# Tuning a nanobody against a DUF721 protein

The target was a DUF721 domain-containing protein from Cryptobacteroides: MKMSKIIDRADAVQMDHLVKGFIREMQIAAGLDSQLVREAWDKASGAGAYTLGCSYRNGRLYVSISTSVQRSRLLLQKRSIMNEINRILSYDSLFTGKADGTPPVTDIIMK

The starting nanobody, numbered sequentially along its chain, was: QVQLQESGGGLVQPGGSLRLSCAASGTTFSSYQMGWYRQAPGKERELVASITYAGVILYAESVEGRFTISRDNVKNTLYLQMNSLKPEDTAMYYCRDFTTNSWGQGTQVTVSS

Here is the predicted structure of the unmutated complex.
């Protein structure tokens, strides 16, 4: 086996490990970001006790609210809640979803 | 640490009004969420009203339209204005700082003729 082929095979194995490691790191970071967004929702809305589910993807926050009355009250305050969530996330050193000039949460879907 | 002290409870007739106050001390009044809870004898403590730093307000359905929560960040004080009081509102009322999970000692509200 030529030295160049040995080096190429070792490089390919290292590249595969780097790619898998990168994918795992991205999944961990996305999970942490989703948790931080969920925590920011609780702080900004005060509706943790009424929140049945909360998920975040593609700049949208999806929340499930236990009663229609509380959902209606939260919908009326949607802009204030979203602004506060983005303020909280902008100061969070662990949040990785920060983009240049783009707020992390651009819409809240309440169901 | 935040220290909370409730006041303004008392005995009042049905249909009457009371204003509860909760003075916060020990740190800057900057909690993300403050609230009022109540506990009647033999019942679990329930959330009555809450207000966030952003000004988002929620009420229990049983007090909607009758109670008003507010905060004064200059005086570091949380308020609960209670109007059209009913015997069912009789309870010990507690102030809570959700950020530190601190509670006051409570103030008794009794609605009776």
């Amino acid at each position: 086996m030529k030295m160049s082929k040995i080096i190429d095979r070792a490089d390919a194995v290292q590249m595969d490990h780097l790619v898998k490691g990168f994918i795992r790191e991205m999944q961990i970071a996305a999970g942490l970001d989703s948790q931080l967004v969920r925590e920011a929702w609780d702080k900004a809305s005060g509706a943790g006790a009424y929140t049945l589910g909360c998920s975040y993807r593609n700049g949208r926050l999806y929340v499930s609210i236990s009663t229609s009355v509380q959902r209606s009250r939260l919908l009326l305050q949607k802009r204030s809640i979203m602004n506060e969530i983005n303020r909280i996330l902008s100061y969070d050193s662990l949040f990785t979803g920060k983009a240049d000039g783009t707020p992390p949460v651009t819409d809240i879907i309440m169901k | 640490q935040v220290q909370l002290q409730e006041s303004g409870g008392g005995l009042v007739q049905p249909g009457g009004s009371l204003r509860l106050s909760c003075a916060a001390s020990g740190t800057t009044f900057s909690s993300y969420q403050m609230g009022w809870y109540r506990q009647a004898p033999g019942k679990e403590r329930e959330l009555v009203a809450s207000i966030t730093y952003a000004g988002v307000i929620l009420y229990a359905e049983s007090v909607e339209g009758r109670f008003t929560i507010s905060r004064d960040n200059v005086k570091n004080t949380l308020y609960l204005q209670m109007n059209s009081l009913k015997p069912e509102d009789t309870a010990m009322y507690y102030c809570r700082d959700f950020t530190t999970n601190s509670w006051g000692q409570g103030t008794q509200v009794t609605v009776s003729s």

All structures and binding outcomes here were computed, and none was checked by experiment.

1. T52I and Y59R, both in the binder's CDR2, made predicted binding far worse than in the starting sequence, the initial working design. Thr52 had hydrogen-bonded to the backbone of target Ala44, while Tyr59 lay against target Arg73. Isoleucine has no hydroxyl to offer, and a new arginine could repel Arg73. The candidate had no reliable pose, and either substitution could have been responsible.

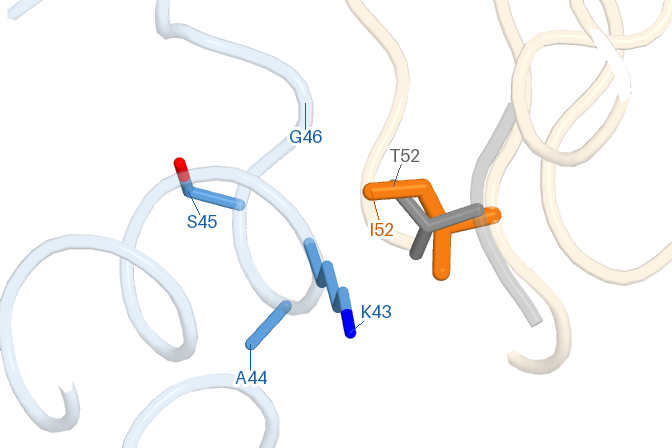
T52I overlaid on the earlier pose near target Lys43, Ala44, Ser45 and Gly46, with the old side chain gray, the new one orange and target residues blue. In every panel, a dashed line is a polar contact in that particular model; the text goes by what most predictions agree on, which may be fewer bonds.

2. With Q33R in CDR1 and T52N in place, the binder was predicted to fall far short of the working design. The binder's Gln33 and Thr52 had hydrogen-bonded to the target backbone at Gly46 and Ala44. Both replacements are polar, but their different reach may have spoiled this close approach. No dependable pose emerged.

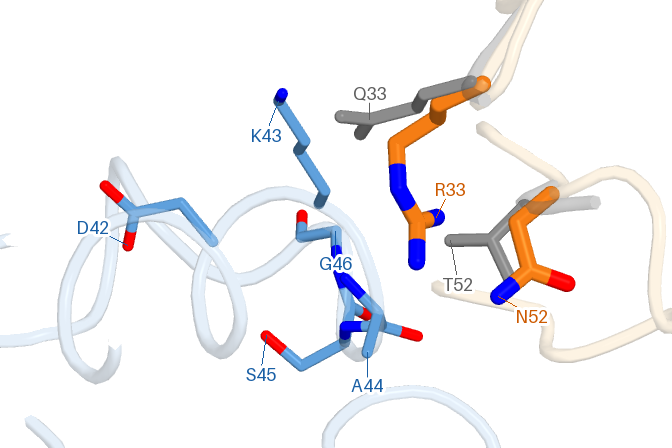
Q33R and T52N overlaid on the earlier pose, beside target Asp42 through Gly46.

3. Swapping in S50R left a much weaker predicted binder. Ser50, in the binder's CDR2, had made no steady contact with the target, yet with arginine there the complex could not be modelled convincingly. A small residue without contacts may still have little room around it for a long, charged replacement.

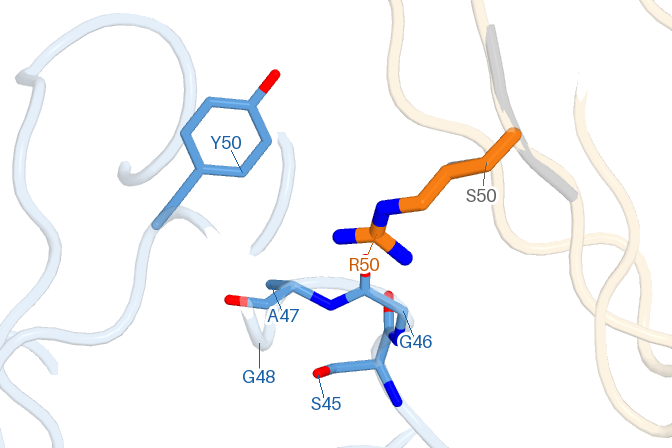
S50R overlaid on the earlier pose, near target Ser45, Gly46, Ala47 and Tyr50.

4. The prediction for T52D was, in short, far worse. This candidate changed the binder's Thr52 alone, and that was enough to leave the pose uncertain. Threonine can donate a hydrogen bond to a backbone carbonyl, whereas charged aspartate cannot and is costly to bury. The fit against target Ala44 and Ser45 probably depended on both threonine's hydroxyl and its shape.

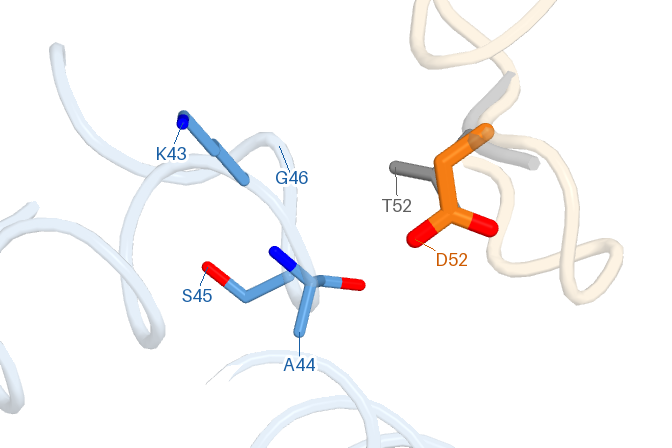
T52D overlaid on the earlier pose, next to target Ala44, Ser45 and Gly46.

5. S50G and V56L together made modelled binding far worse. Val56, in the binder's CDR2, had nestled among target Ser45, Gln77 and Ile81. Leucine reaches farther and may not have fitted, while glycine at position 50 may have loosened the binder's strand. With no trustworthy pose, these remained guesses.

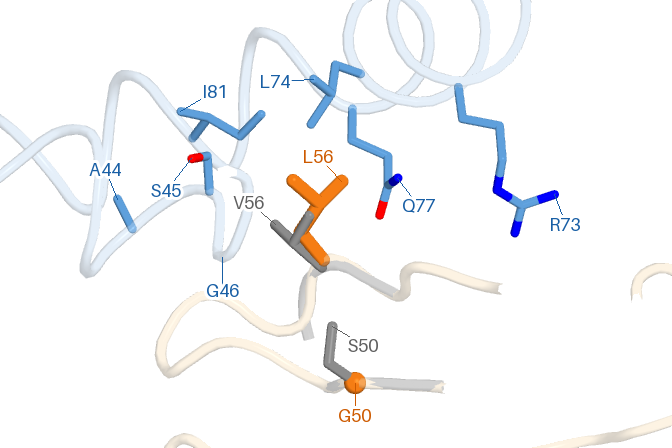
V56L and S50G overlaid on the earlier pose, with target Ser45, Gln77 and Ile81 among the residues drawn.

6. With A54S in CDR2, the binder appeared to underperform the working design in the prediction. Serine touched target Glu84 just as alanine had, but its hydroxyl added no hydrogen bond. The binder's Leu47 gained contact with target Tyr50, while its Thr52 lost the bond to target Ala44. That loss may have outweighed the gain.

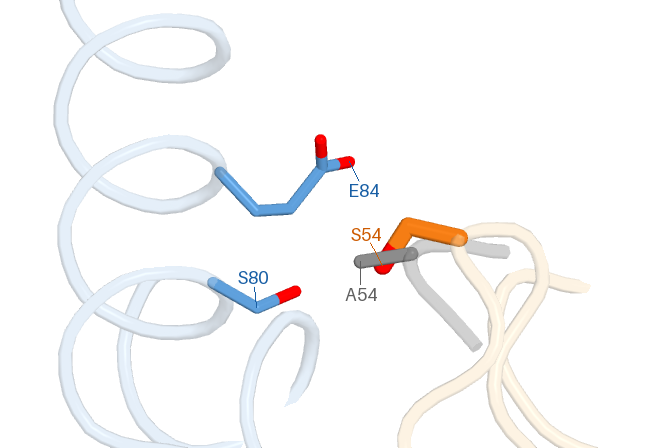
A54S beside target Ser80 and Glu84.

7. Swapping in I57L and L58F in CDR2 gave a weaker predicted binder. Position 57 kept its bond to target Gln77, which used the binder's backbone. Leu58, however, had sat against target Ala47, Tyr50 and Leu74, and phenylalanine touched Gln70 instead. The binder's Tyr59 also lost its hold on target Gln70 and Arg73, although its Tyr32 reached target Ile88. A poor fit for the ring seemed the likelier cause, but neither substitution was tested alone.

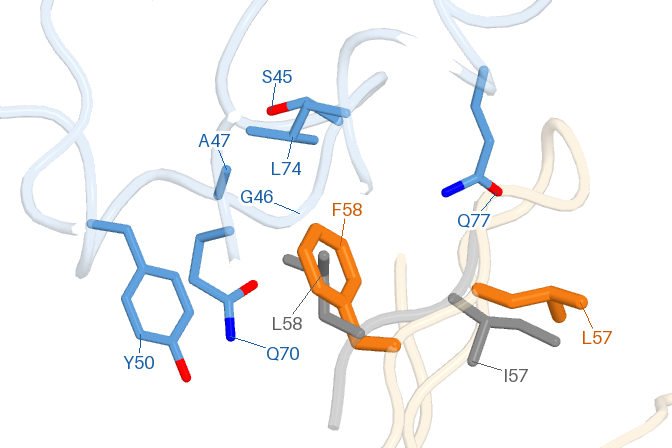
L58F and I57L with target Ala47, Tyr50, Gln70, Leu74 and Gln77.

8. In a word, the prediction for T28I was better. Neither threonine nor isoleucine at this CDR1 position made steady contact with the target, so the contacts did not explain the gain. T28I was carried forward into the working design.

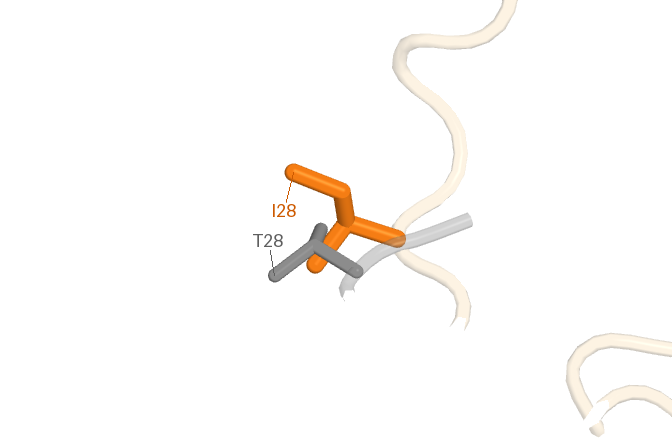
T28I, with no target residue close enough to be drawn.

9. A54S, now on the T28I background, made predicted binding far worse. The contact between the binder's Ala54 and target Glu84 gave way to a complex with no credible pose. Serine had now fared poorly on both backgrounds, suggesting that a plain methyl group suited this spot better than a hydroxyl that must shed water.

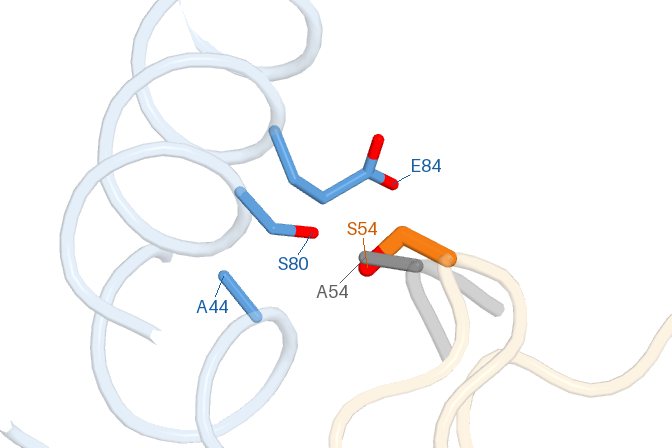
A54S near target Ala44, Ser80 and Glu84.

10. With Y32N in CDR1 and T52S in place, the binder was predicted to trail the working design badly. The binder's Tyr32 had rested against target Lys43, and asparagine offers much less surface to a lysine's long chain. Serine kept the hydroxyl of Thr52 but lacked its methyl, which may have helped seat it against target Ala44. The pose was unresolved, and the blame could not be divided.

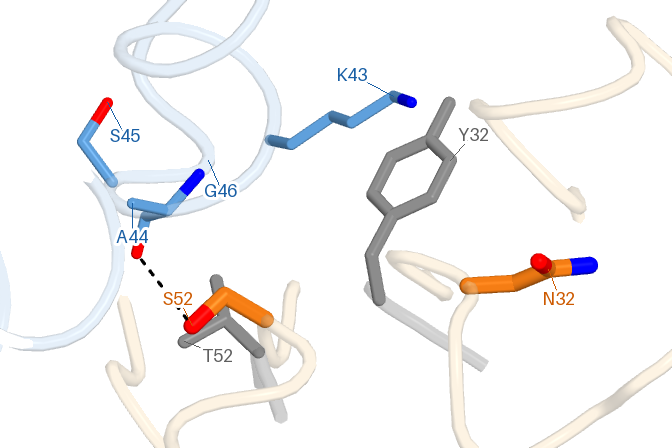
T52S and Y32N beside target Lys43 through Gly46.

11. Swapping in Y32P and S50Y produced a far weaker predicted binder, again without a settled pose. Proline removed the ring that met target Lys43 and could have bent CDR1. The binder's Ser50 had only grazed target Gly46 in the working design, and tyrosine may have crowded that spot. Either change might have sufficed.

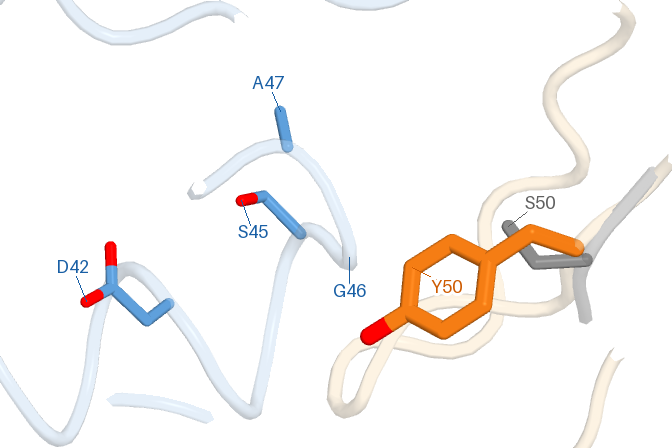
S50Y overlaid on the earlier pose, near target Asp42, Ser45, Gly46 and Ala47.

12. For L58Q, the computed verdict was far worse, and the binder could not be placed reliably. Its Leu58 had covered the largely nonpolar patch of target Ala47, Tyr50 and Leu74. Glutamine is similar in size but brings a polar amide. Together with the earlier phenylalanine result, this suggested that the patch favored both the greasiness and the shape of leucine.

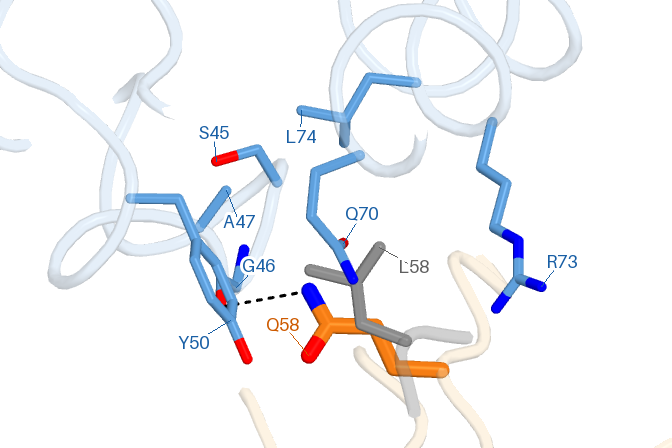
L58Q among target residues including Ala47, Tyr50 and Leu74.

13. Y32W made the binder's predicted grip worse. Tryptophan still lay against target Lys43, but the binder's Tyr53 lost contact with target Arg87. The larger ring added no new partner and may have nudged the neighboring loop.

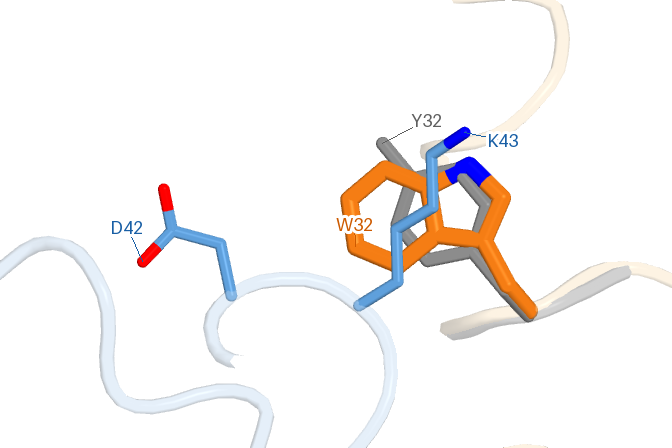
Y32W beside target Asp42 and Lys43.

14. With V56I in place, the modelled binder underperformed the working design. Isoleucine kept valine's contacts with target Ser45, Gln77 and Ile81 and also reached Ser80. Touching more of the target did not help. As may have happened with leucine, the extra carbon perhaps overfilled a site that valine already fitted.

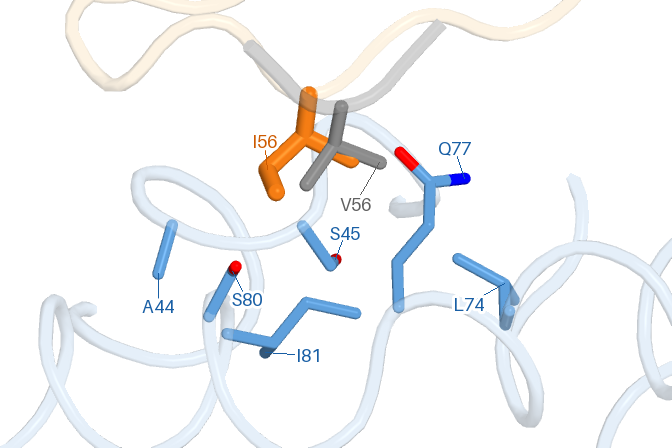
V56I among target Ser45, Gln77, Ser80 and Ile81.

15. Swapping in Y59W gave a stronger predicted binder. In the working design, Tyr59 had made backbone hydrogen bonds with target Gln70 and Arg73. Tryptophan kept the Arg73 bond and also lay against that residue. A broad indole ring suits arginine's flat, charged group, which may have outweighed losing the Gln70 bond and the contact between binder Tyr53 and target Arg87. Y59W joined T28I in the working design.

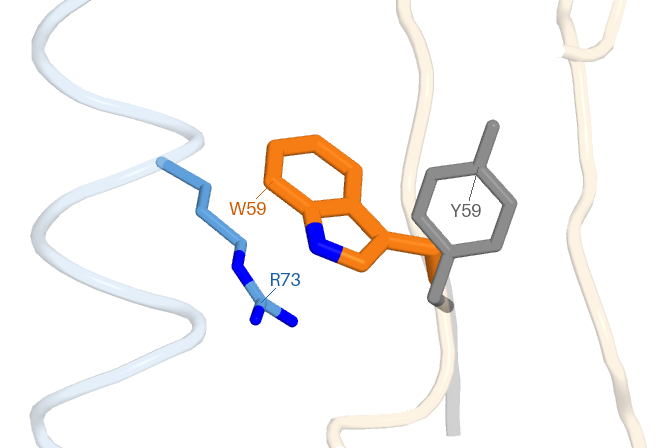
Y59W next to target Arg73.

16. In a word, the prediction for G55D was neutral. Glycine and aspartate at this CDR2 position both only brushed target Gln77, so the charge probably stayed in solvent. The binder's Tyr53 regained contact with target Arg87 without a clear benefit, and the working design stayed unchanged.

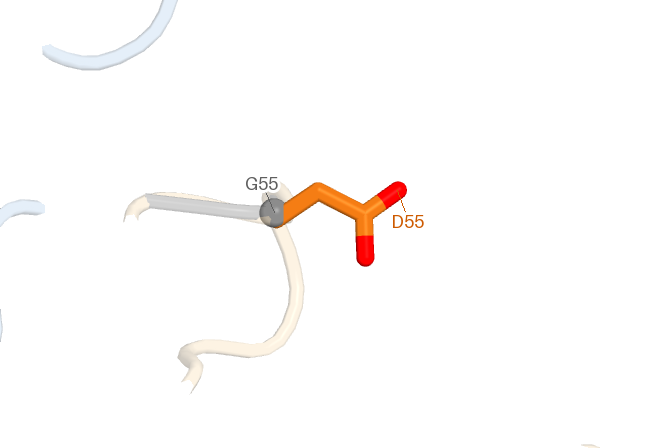
G55D, with no target residue near enough to appear.

17. Q33V together with G55D made predicted binding better. Valine gave up the hydrogen bond from the binder's Gln33 to the backbone of target Gly46, but stayed against that residue and also reached Lys43. The binder's Leu47 gained contact with target Tyr50, while its Asp55 remained at the fringe. Because G55D alone had been neutral, Q33V probably supplied the gain through a compact nonpolar fit, though the pair may have cooperated. Both were kept.

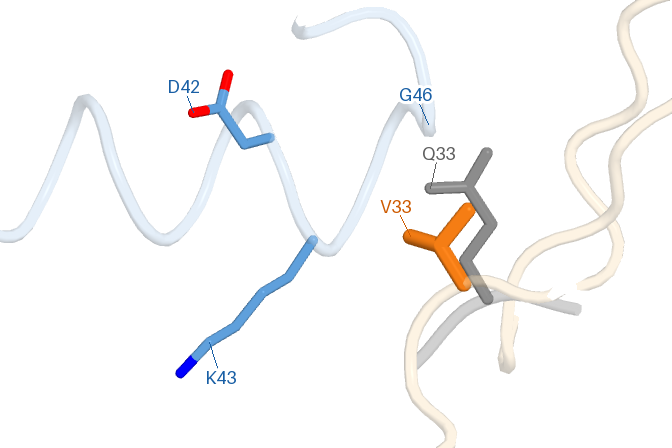
Q33V beside target Asp42, Lys43 and Gly46.

The best design overall carried T28I, Q33V, G55D and Y59W. It was predicted to bind far better than the starting nanobody, and its interface was modelled with confidence.

Its sequence was: QVQLQESGGGLVQPGGSLRLSCAASGTIFSSYVMGWYRQAPGKERELVASITYADVILWAESVEGRFTISRDNVKNTLYLQMNSLKPEDTAMYYCRDFTTNSWGQGTQVTVSS

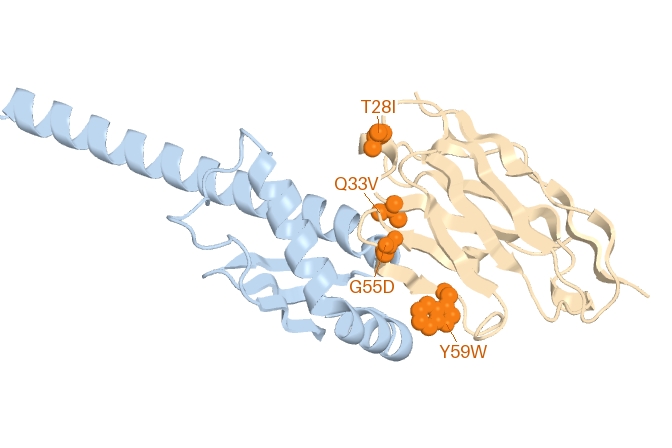
The final complex, with the target pale blue, the binder pale orange and the side chains that differ from the start shown as orange spheres.

The predictions favored a binder whose CDR2 fitted closely against the target's helices. That meant Thr52 bonding to the backbone of target Ala44, a small Ala54 against target Glu84, Val56 among target Ser45, Gln77 and Ile81, and Leu58 on the patch of target Ala47, Tyr50 and Leu74. The binder's backbone also bonded to target Gln77 at position 57, and to target Arg73 and, once more in the final model, Gln70 at position 59.

Around that core, the models favored the broad ring of Trp59 against target Arg73, which also formed a salt bridge with the binder's Glu64. In CDR1 they favored Tyr32 against target Lys43 and Ile88, and a compact Val33 over target Lys43 and Gly46. The binder's Leu47 and Tyr53 added contacts with target Tyr50 and Arg87. Ile28 helped for reasons the contacts did not show, and position 55 tolerated aspartate.

The predictions argued against extra bulk at binder positions 32 and 56, and against polar replacements at 54 and 58. Every candidate that altered the binder's Ser50 or Thr52 fared far worse, although only S50R and T52D were tested alone.